# Nanobody design against a NIPSNAP domain-containing protein

Target, a NIPSNAP domain-containing protein from Bacteroidota: MAFHNKETSIESPIHQLRIYQVPKENRMVFHERFRDHAHRIMKKYGFNIVSIWESNFNNKVEFVYLLEWKDKKTMENAWKNFMADQEWKDIKKESSKIHGTFVENIEDRTLMLTDYSPQKKLLKE

Starting nanobody, numbered sequentially along the chain: DVQLVESGGGLVQPGGSLRLSCAASGRTDDIKVMGWFRQAPGKEREFVVAIFVDAGAEDAVSLEGRFTISRDNAKNTVYLQINSLRPEDTAVYYCASSINSNILGKQALKFMNYWGQGTLVTVSS

In silico complex, binder last:
Amino acid sequence: MAFHNKETSIESPIHQLRIYQVPKENRMVFHERFRDHAHRIMKKYGFNIVSIWESNFNNKVEFVYLLEWKDKKTMENAWKNFMADQEWKDIKKESSKIHGTFVENIEDRTLMLTDYSPQKKLLKE
Amino acid sequence: DVQLVESGGGLVQPGGSLRLSCAASGRTDDIKVMGWFRQAPGKEREFVVAIFVDAGAEDAVSLEGRFTISRDNAKNTVYLQINSLRPEDTAVYYCASSINSNILGKQALKFMNYWGQGTLVTVSS
Repeated sequence: MAFHNKETSIESPIHQLRIYQVPKENRMVFHERFRDHAHRIMKKYGFNIVSIWESNFNNKVEFVYLLEWKDKKTMENAWKNFMADQEWKDIKKESSKIHGTFVENIEDRTLMLTDYSPQKKLLKE
Repeated sequence: DVQLVESGGGLVQPGGSLRLSCAASGRTDDIKVMGWFRQAPGKEREFVVAIFVDAGAEDAVSLEGRFTISRDNAKNTVYLQINSLRPEDTAVYYCASSINSNILGKQALKFMNYWGQGTLVTVSS
């Protein structure tokens, strides 16, 4: 009598695409802050980063990364805990005090894999 | 189907501070972004600050560090804190929300679905 519970508890993962527009003058320090601090602290709270890219789009530097989540509630809780992390808050405050604006725009998109995607889960193959 | 009501505007002296409130009602579960814009006489509506509501992140983007946003989820309310007020901050301040897009920054203007009626802030000595 457990197969309905298994079916209802197995949902496709969701993906979260983050697109940041970064001022060109702060491109290097943005990457340093993310690479050396944000990434590590995100891992502490269970973030699952698939890939991290940089692009040049419409004469703007874009920092792009893709996250994989079990479900929306897991995603919401992890972000809440990450944003409340005191070390991260302090790092953002100090870096912004020294360098000014790190992010001019953020776009956030929730993505679902299609049934014809080559893979059904992007992490841990 | 979202109503936004601003409050807290008024006459203030240069160098002072002001806190504006925006209460959302109606179909608030669909809100993805809440933010503040302003329009000075003879000028276009300008992005001030915005925050994600639904994306799991409480990231915020602001025009300048003098503008900060905070959120009270229990009341569906966002607050704009304006510090170090200047005469050029004189404008009608509008609360806005998006139900379709998770975009912060200047680009968010064209994706806002609901607007409040505005609250006037006048900065004069």

All complexes here were modelled, and the binding outcomes were predicted from them rather than measured.

1. The first candidate carried p.Leu104Phe in CDR3. The leucine lay against target Ile106 and shared a main-chain hydrogen bond with it. Predicted binding was greatly reduced, and the starting design remained the baseline. No reliable binding pose emerged, so the new contacts could not be read, but an aromatic ring may have been too bulky where the two backbones met.

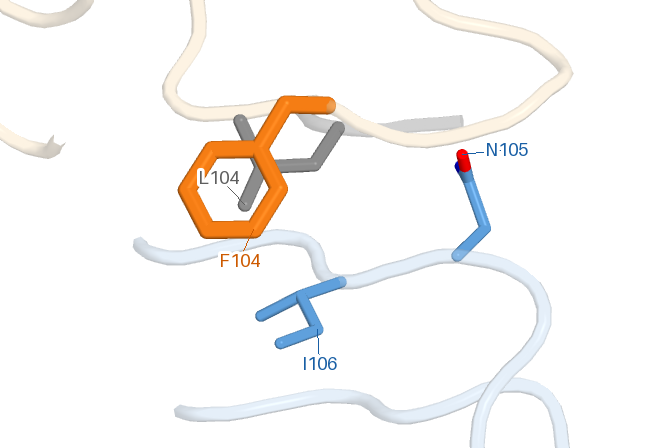
The p.Leu104Phe change beside target Asn105 and Ile106, with the old side chain gray, the new one orange and target residues blue. The close-ups each come from a single predicted structure, whose polar contacts are dashed; the discussion ignores those that don't recur across predictions.

2. In CDR2, p.Ala57Gly removed a methyl group that rested on target Trp79. The modelled interaction got stronger, and this became the baseline. Gly57 only grazed Trp79, Lys80 and Met83 of the target helix. No added contact explained the gain; perhaps glycine's backbone freedom let the loop settle more comfortably.

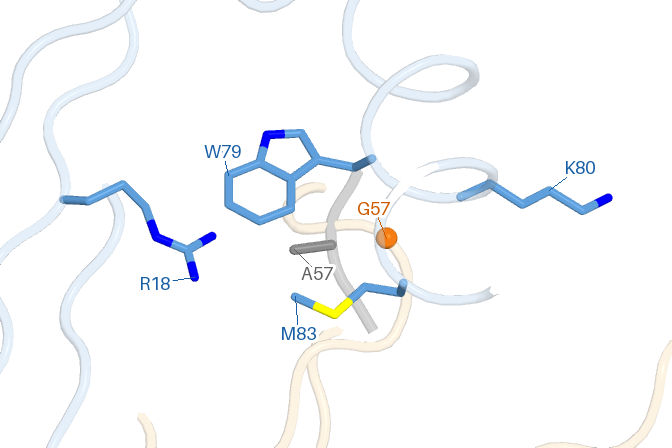
The p.Ala57Gly change with target Arg18, Trp79, Lys80 and Met83.

3. Next came p.Glu58Asp + p.Asn102Arg. Glu58 in CDR2 had no consistent target contact, while Asn102 in CDR3 leaned on target Asp108 and hydrogen-bonded to it, backbone to backbone. Predicted binding improved, and both changes were carried forward. Arg102 kept those interactions and added a salt bridge to Asp108, despite approaching the like-charged target Arg18. Asp58 merely brushed target Met83. The salt bridge was a plausible contributor, but neither change was tested alone.

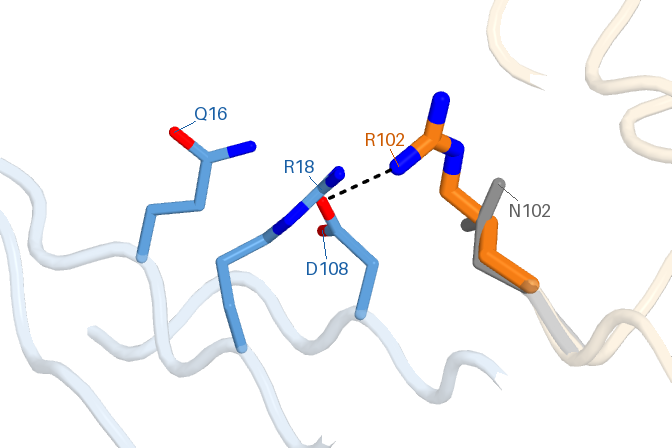
The p.Asn102Arg change with target Gln16, Arg18 and Asp108.

4. The pair p.Arg102Asn + p.Gln107Asp restored the original asparagine in place of the arginine bridging to target Asp108, and replaced a CDR3 glutamine that touched target Asn105 and bonded to it through the backbone. Predicted binding was essentially unchanged, so the baseline stood. Asn102 lost the salt bridge but kept the main-chain bond, and Asp107 added a hydrogen bond to target Gln21. Either the effects offset each other or neither mattered much.

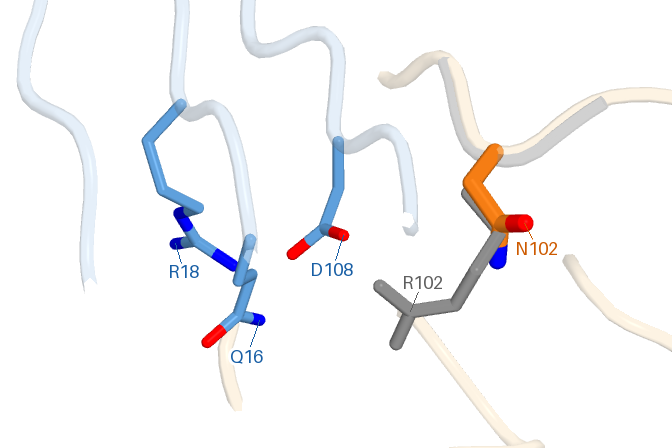
The p.Arg102Asn change with target Gln16, Arg18 and Asp108.

5. This candidate combined p.Asp59Glu + p.Leu104Ile. Asp59 in CDR2 formed a salt bridge with target Arg18 and touched Met83; Leu104 sat against target Ile106, with backbone bonds to it and Asn105. The result was expected to be a stronger binder and became the baseline. Glu59 kept its predecessor's contacts and also reached Ile106. Ile104 held on to Ile106, while binder Lys106 took up the backbone bond to Asn105 and gained a main-chain bond and salt bridge with target Glu104. Glutamate's reach and isoleucine's preference for an extended backbone could each have helped.

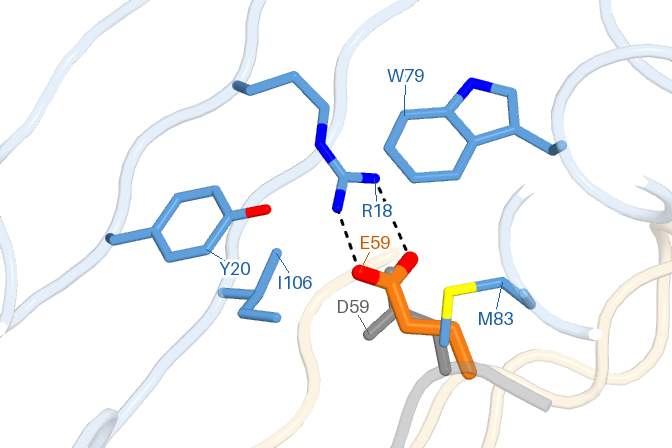
The p.Asp59Glu change with target Arg18, Tyr20, Trp79, Met83 and Ile106.

6. With p.Arg102Tyr + p.Ile103Lys, the changes fell on the arginine paired with target Asp108 and the isoleucine lying against target Glu107. The modelled interaction got much weaker, and neither was kept. Tyr102 retained the main-chain bond but not the salt bridge. Lys103 made a salt bridge with Glu107 and binder Glu59 hydrogen-bonded to target Tyr20, but binder Lys106 lost its bridge to target Glu104. The new charge pair may have been poor compensation for the lost ones and for a β-branched residue suited to strand pairing.

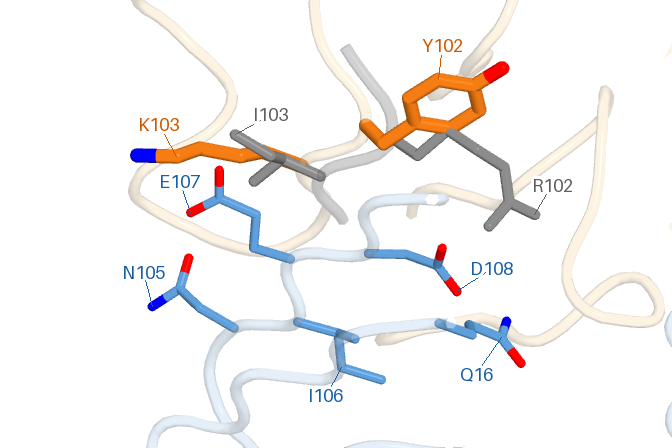
The p.Arg102Tyr + p.Ile103Lys changes with target Gln16, Asn105, Ile106, Glu107 and Asp108.

7. In p.Ile103Arg + p.Gln107Asp, the isoleucine against target Glu107 was replaced along with the glutamine, which in this baseline touched and hydrogen-bonded to both target Gln21 and Asn105. The combination was expected to reduce affinity and was set aside. Arg103 bridged to Glu107 but came near the positive target Arg109. Asp107 bonded to Asn105 and lost Gln21, while binder Glu59 again reached target Tyr20. Repulsion and the lost Gln21 contact were both possible causes; for a second time, a salt bridge from position 103 came without a net benefit.

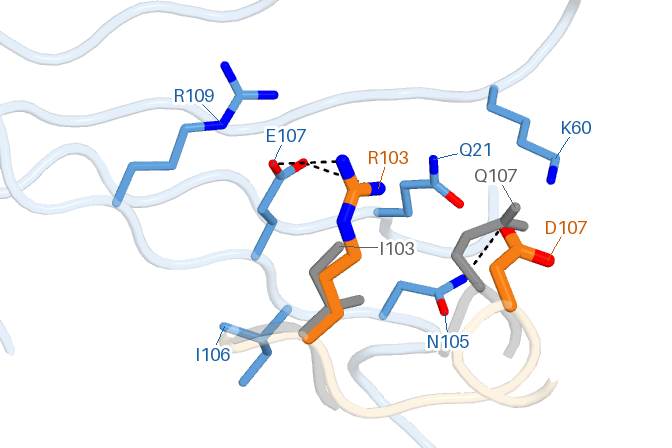
The p.Ile103Arg + p.Gln107Asp changes with target Gln21, Lys60, Asn105, Ile106, Glu107 and Arg109.

8. The changes p.Ile104Leu + p.Gly105Ala altered the isoleucine paired with target Ile106 and a glycine that skimmed target Glu104 and Asn105. Predicted binding fell sharply, leaving the baseline in place. The nanobody shifted: Leu104 lost Ile106 and lay against target Asn105 and Glu107, and Ala105 made a backbone bond to Asn105. Binder Glu59 left target Arg18 and Met83, and binder Lys32 and Asp54 approached like charges at target Lys72 and Glu76. Since leucine had paired with Ile106 in earlier designs, the added methyl at 105 was the likelier culprit, though it was not isolated.

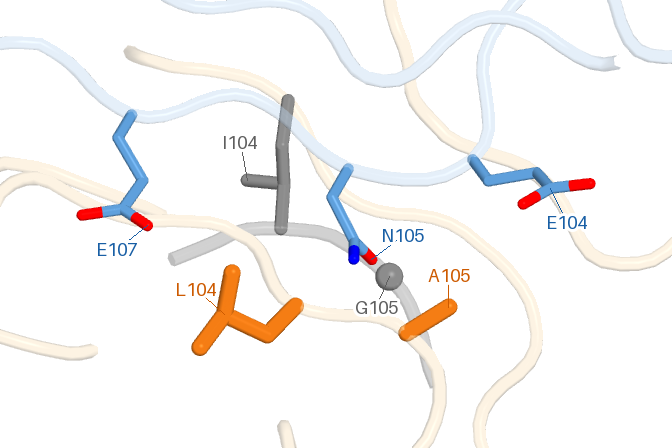
The p.Ile104Leu + p.Gly105Ala changes with target Glu104, Asn105 and Glu107, the old binder superposed on the new pose.

9. On its own, p.Glu59Phe replaced the glutamate that bridged to target Arg18 and contacted Met83 and Ile106. This candidate was expected to be a far weaker binder and was dropped. The ring lay against target Arg18, Trp79, Met83 and Ile106, but offered no negative charge. Although the site was largely hydrophobic, its arginine apparently needed an acidic partner more than extra nonpolar contact, and the ring's bulk may have added to the cost.

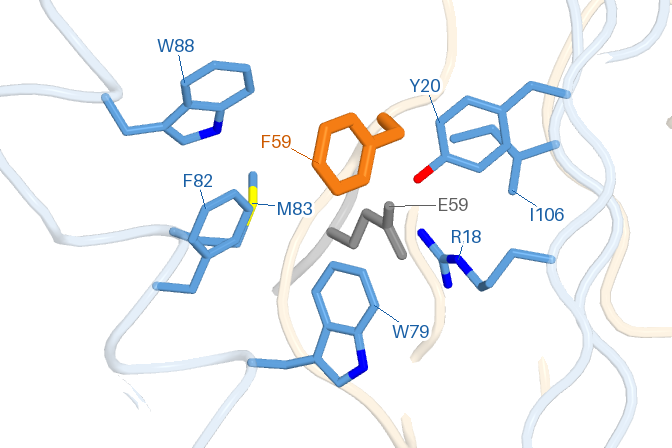
The p.Glu59Phe change with target Arg18, Tyr20, Trp79, Phe82, Met83, Trp88 and Ile106, the old binder superposed on the new pose.

10. The pair p.Gly57Glu + p.Glu59Asp put a side chain on the glycine grazing the target helix and shortened the acid bound to target Arg18. Predicted binding stayed about level, and the baseline was retained. Asp59 touched only target Met83, while Glu57 took over the Arg18 salt bridge and settled against Trp79 and Met83, albeit near the like-charged target Asp108. This suggested that the acid could reach Arg18 from either position.

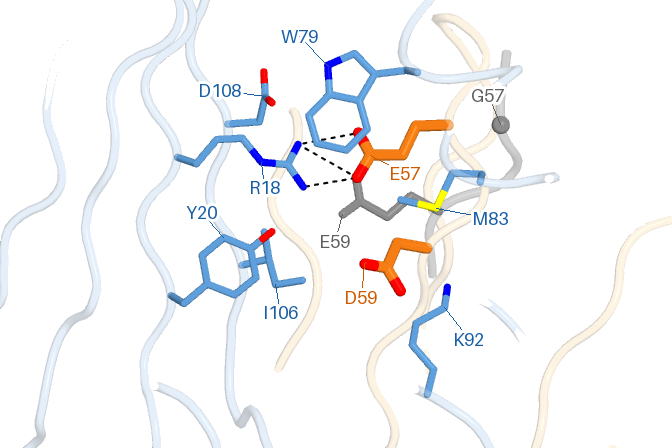
The p.Gly57Glu + p.Glu59Asp changes with target Arg18, Tyr20, Trp79, Met83, Lys92, Ile106 and Asp108.

11. Next was p.Gly56Leu + p.Glu59Leu. Gly56 in CDR2 had only glancing contact with target Glu76, Trp79 and Lys80, and Glu59 supplied the salt bridge to target Arg18. The modelled interaction got weaker, so the baseline held. Leu56 reached target Met75 and Asp108, and Leu59 preserved the contacts with Met83 and Ile106. Arg18, however, was left without its salt bridge, as with phenylalanine. That probably contributed, although a cost from losing Gly56 could not be excluded.

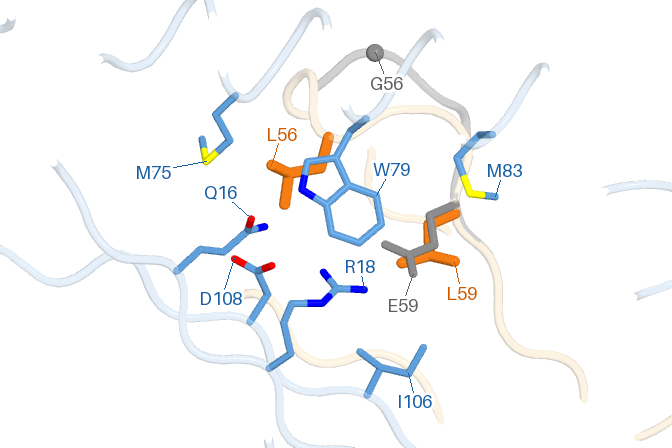
The p.Gly56Leu + p.Glu59Leu changes with target Gln16, Arg18, Met75, Trp79, Met83, Ile106 and Asp108.

12. The single change p.Lys106Arg concerned a CDR3 lysine with a salt bridge to target Glu104 and backbone bonds to Glu104 and Asn105. Predicted binding was about the same, and lysine stayed. Arg106 kept the backbone bonds and still rested on Glu104, but lost the salt bridge and approached the positive target Lys60. The main-chain pairing therefore seemed to matter more here than the charge pair.

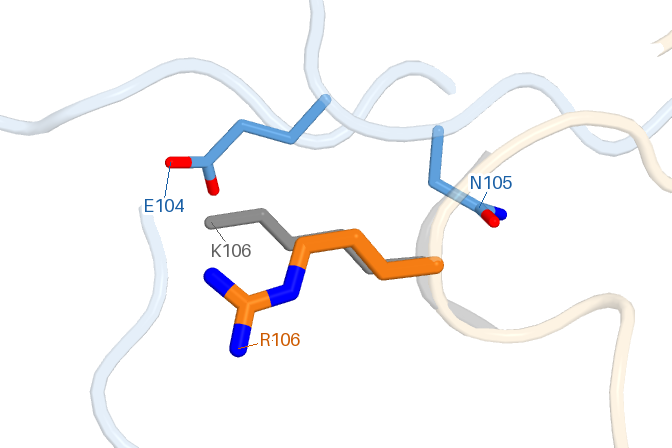
The p.Lys106Arg change with target Glu104 and Asn105.

13. In p.Glu59Asp + p.Gln107Leu, the acid contacting target Arg18, Met83 and Ile106 was shortened, and the glutamine bonded to target Gln21 and Asn105 became nonpolar. The pair was expected to reduce affinity and was not adopted. Asp59 kept Arg18 and Met83 but fell short of Ile106. Leu107 stayed with Asn105 but could not offer Gln21 a side-chain hydrogen bond, and binder Lys106 lost its bridge to target Glu104. Several small losses may have added up.

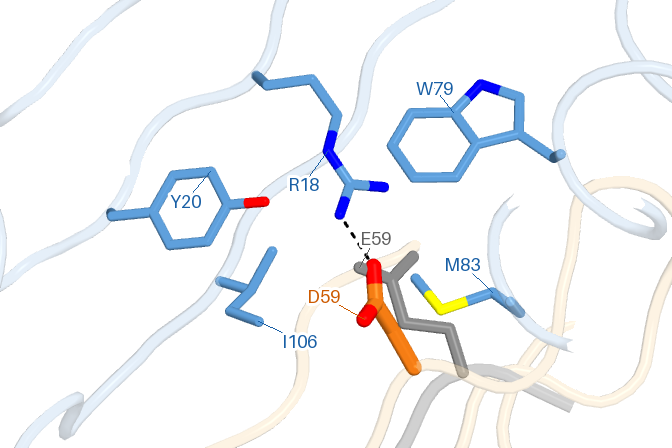
The p.Glu59Asp change with target Arg18, Tyr20, Trp79, Met83 and Ile106.

14. This candidate carried p.Phe52Tyr + p.Ile103Pro. Phe52 in CDR2 pressed against target Ile106, and Ile103 against target Glu107. Predicted binding was greatly reduced, and the baseline remained. Tyr52 made only faint contact with target Arg18, Ile106 and Asp108. Pro103 left Glu107 and just brushed Ile106, and binder Arg102 lost its main-chain bond to Asp108. Proline's constrained backbone may have disrupted the strand pairing, while the tyrosine hydroxyl may have fitted poorly beside Ile106; the two effects could not be separated.

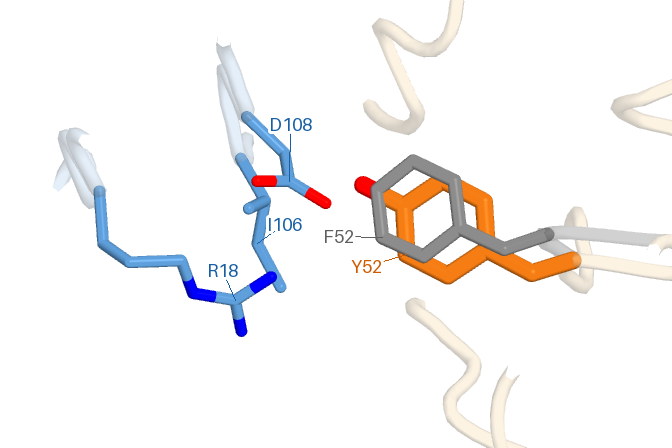
The p.Phe52Tyr change with target Arg18, Ile106 and Asp108.

15. The changes p.Ile103Val + p.Ile104Val trimmed a carbon from each of the isoleucines facing target Glu107 and Ile106. The modelled interaction was essentially unchanged, and the isoleucines were kept. Both valines reproduced the earlier contacts, including the main-chain bond from position 104 to Ile106. A compact, β-branched hydrophobic side chain appeared to suffice at each position.

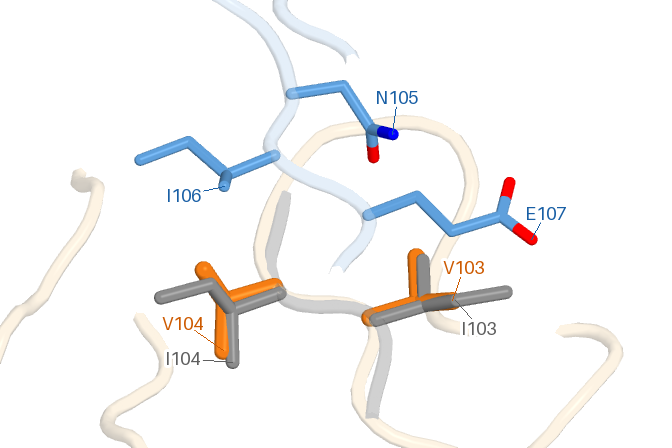
The p.Ile103Val + p.Ile104Val changes with target Asn105, Ile106 and Glu107.

The best design overall was candidate 5, carrying p.Ala57Gly + p.Glu58Asp + p.Asp59Glu + p.Asn102Arg + p.Leu104Ile. Its interface was modelled with confidence, and it was expected to be a much stronger binder than the starting nanobody.

Final sequence: DVQLVESGGGLVQPGGSLRLSCAASGRTDDIKVMGWFRQAPGKEREFVVAIFVDAGGDEAVSLEGRFTISRDNAKNTVYLQINSLRPEDTAVYYCASSINSRIIGKQALKFMNYWGQGTLVTVSS

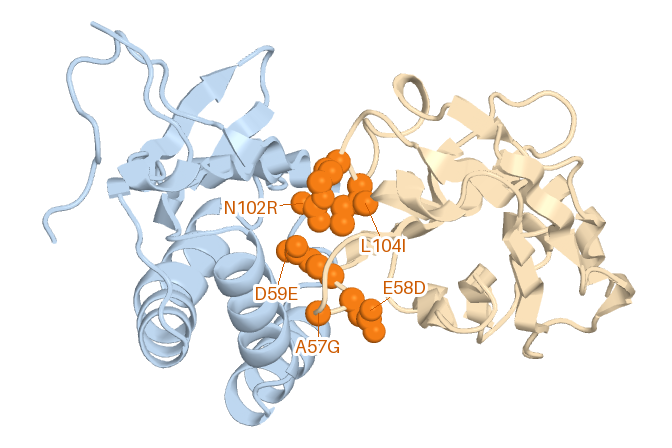
The whole final complex, with the target pale blue, the binder pale orange and side chains that differ from the start as orange spheres.

The predictions favored a CDR3 running alongside the target strand from Glu104 to Asp108, held by main-chain bonds from binder positions 102, 104 and 106. Isoleucine or valine suited 103 and 104, and glycine was the safer choice at 105. Arginine at 102 paired with target Asp108, though it was never shown to be essential, and either lysine or arginine served at 106. Glutamine at 107 engaged target Gln21 and Asn105.

Beside this strand, the models favored hydrophobic cover for target Ile106 from binder Phe52, framework Val61 and Ile104, together with an acid for target Arg18. Glutamate at 59 supplied that charge while also touching target Met83 and Ile106. Glycine was preferred to alanine at 57, although glutamate there could take over the salt bridge.

The clearest things to avoid were phenylalanine at 104 and a hydrophobic residue at 59 that left target Arg18 unpaired. A positive residue or proline at 103, alanine at 105, leucine at 56 or 107, and tyrosine at 52 or 102 also appeared only in candidates with weaker predicted binding, but always alongside another change, so their individual costs remained uncertain.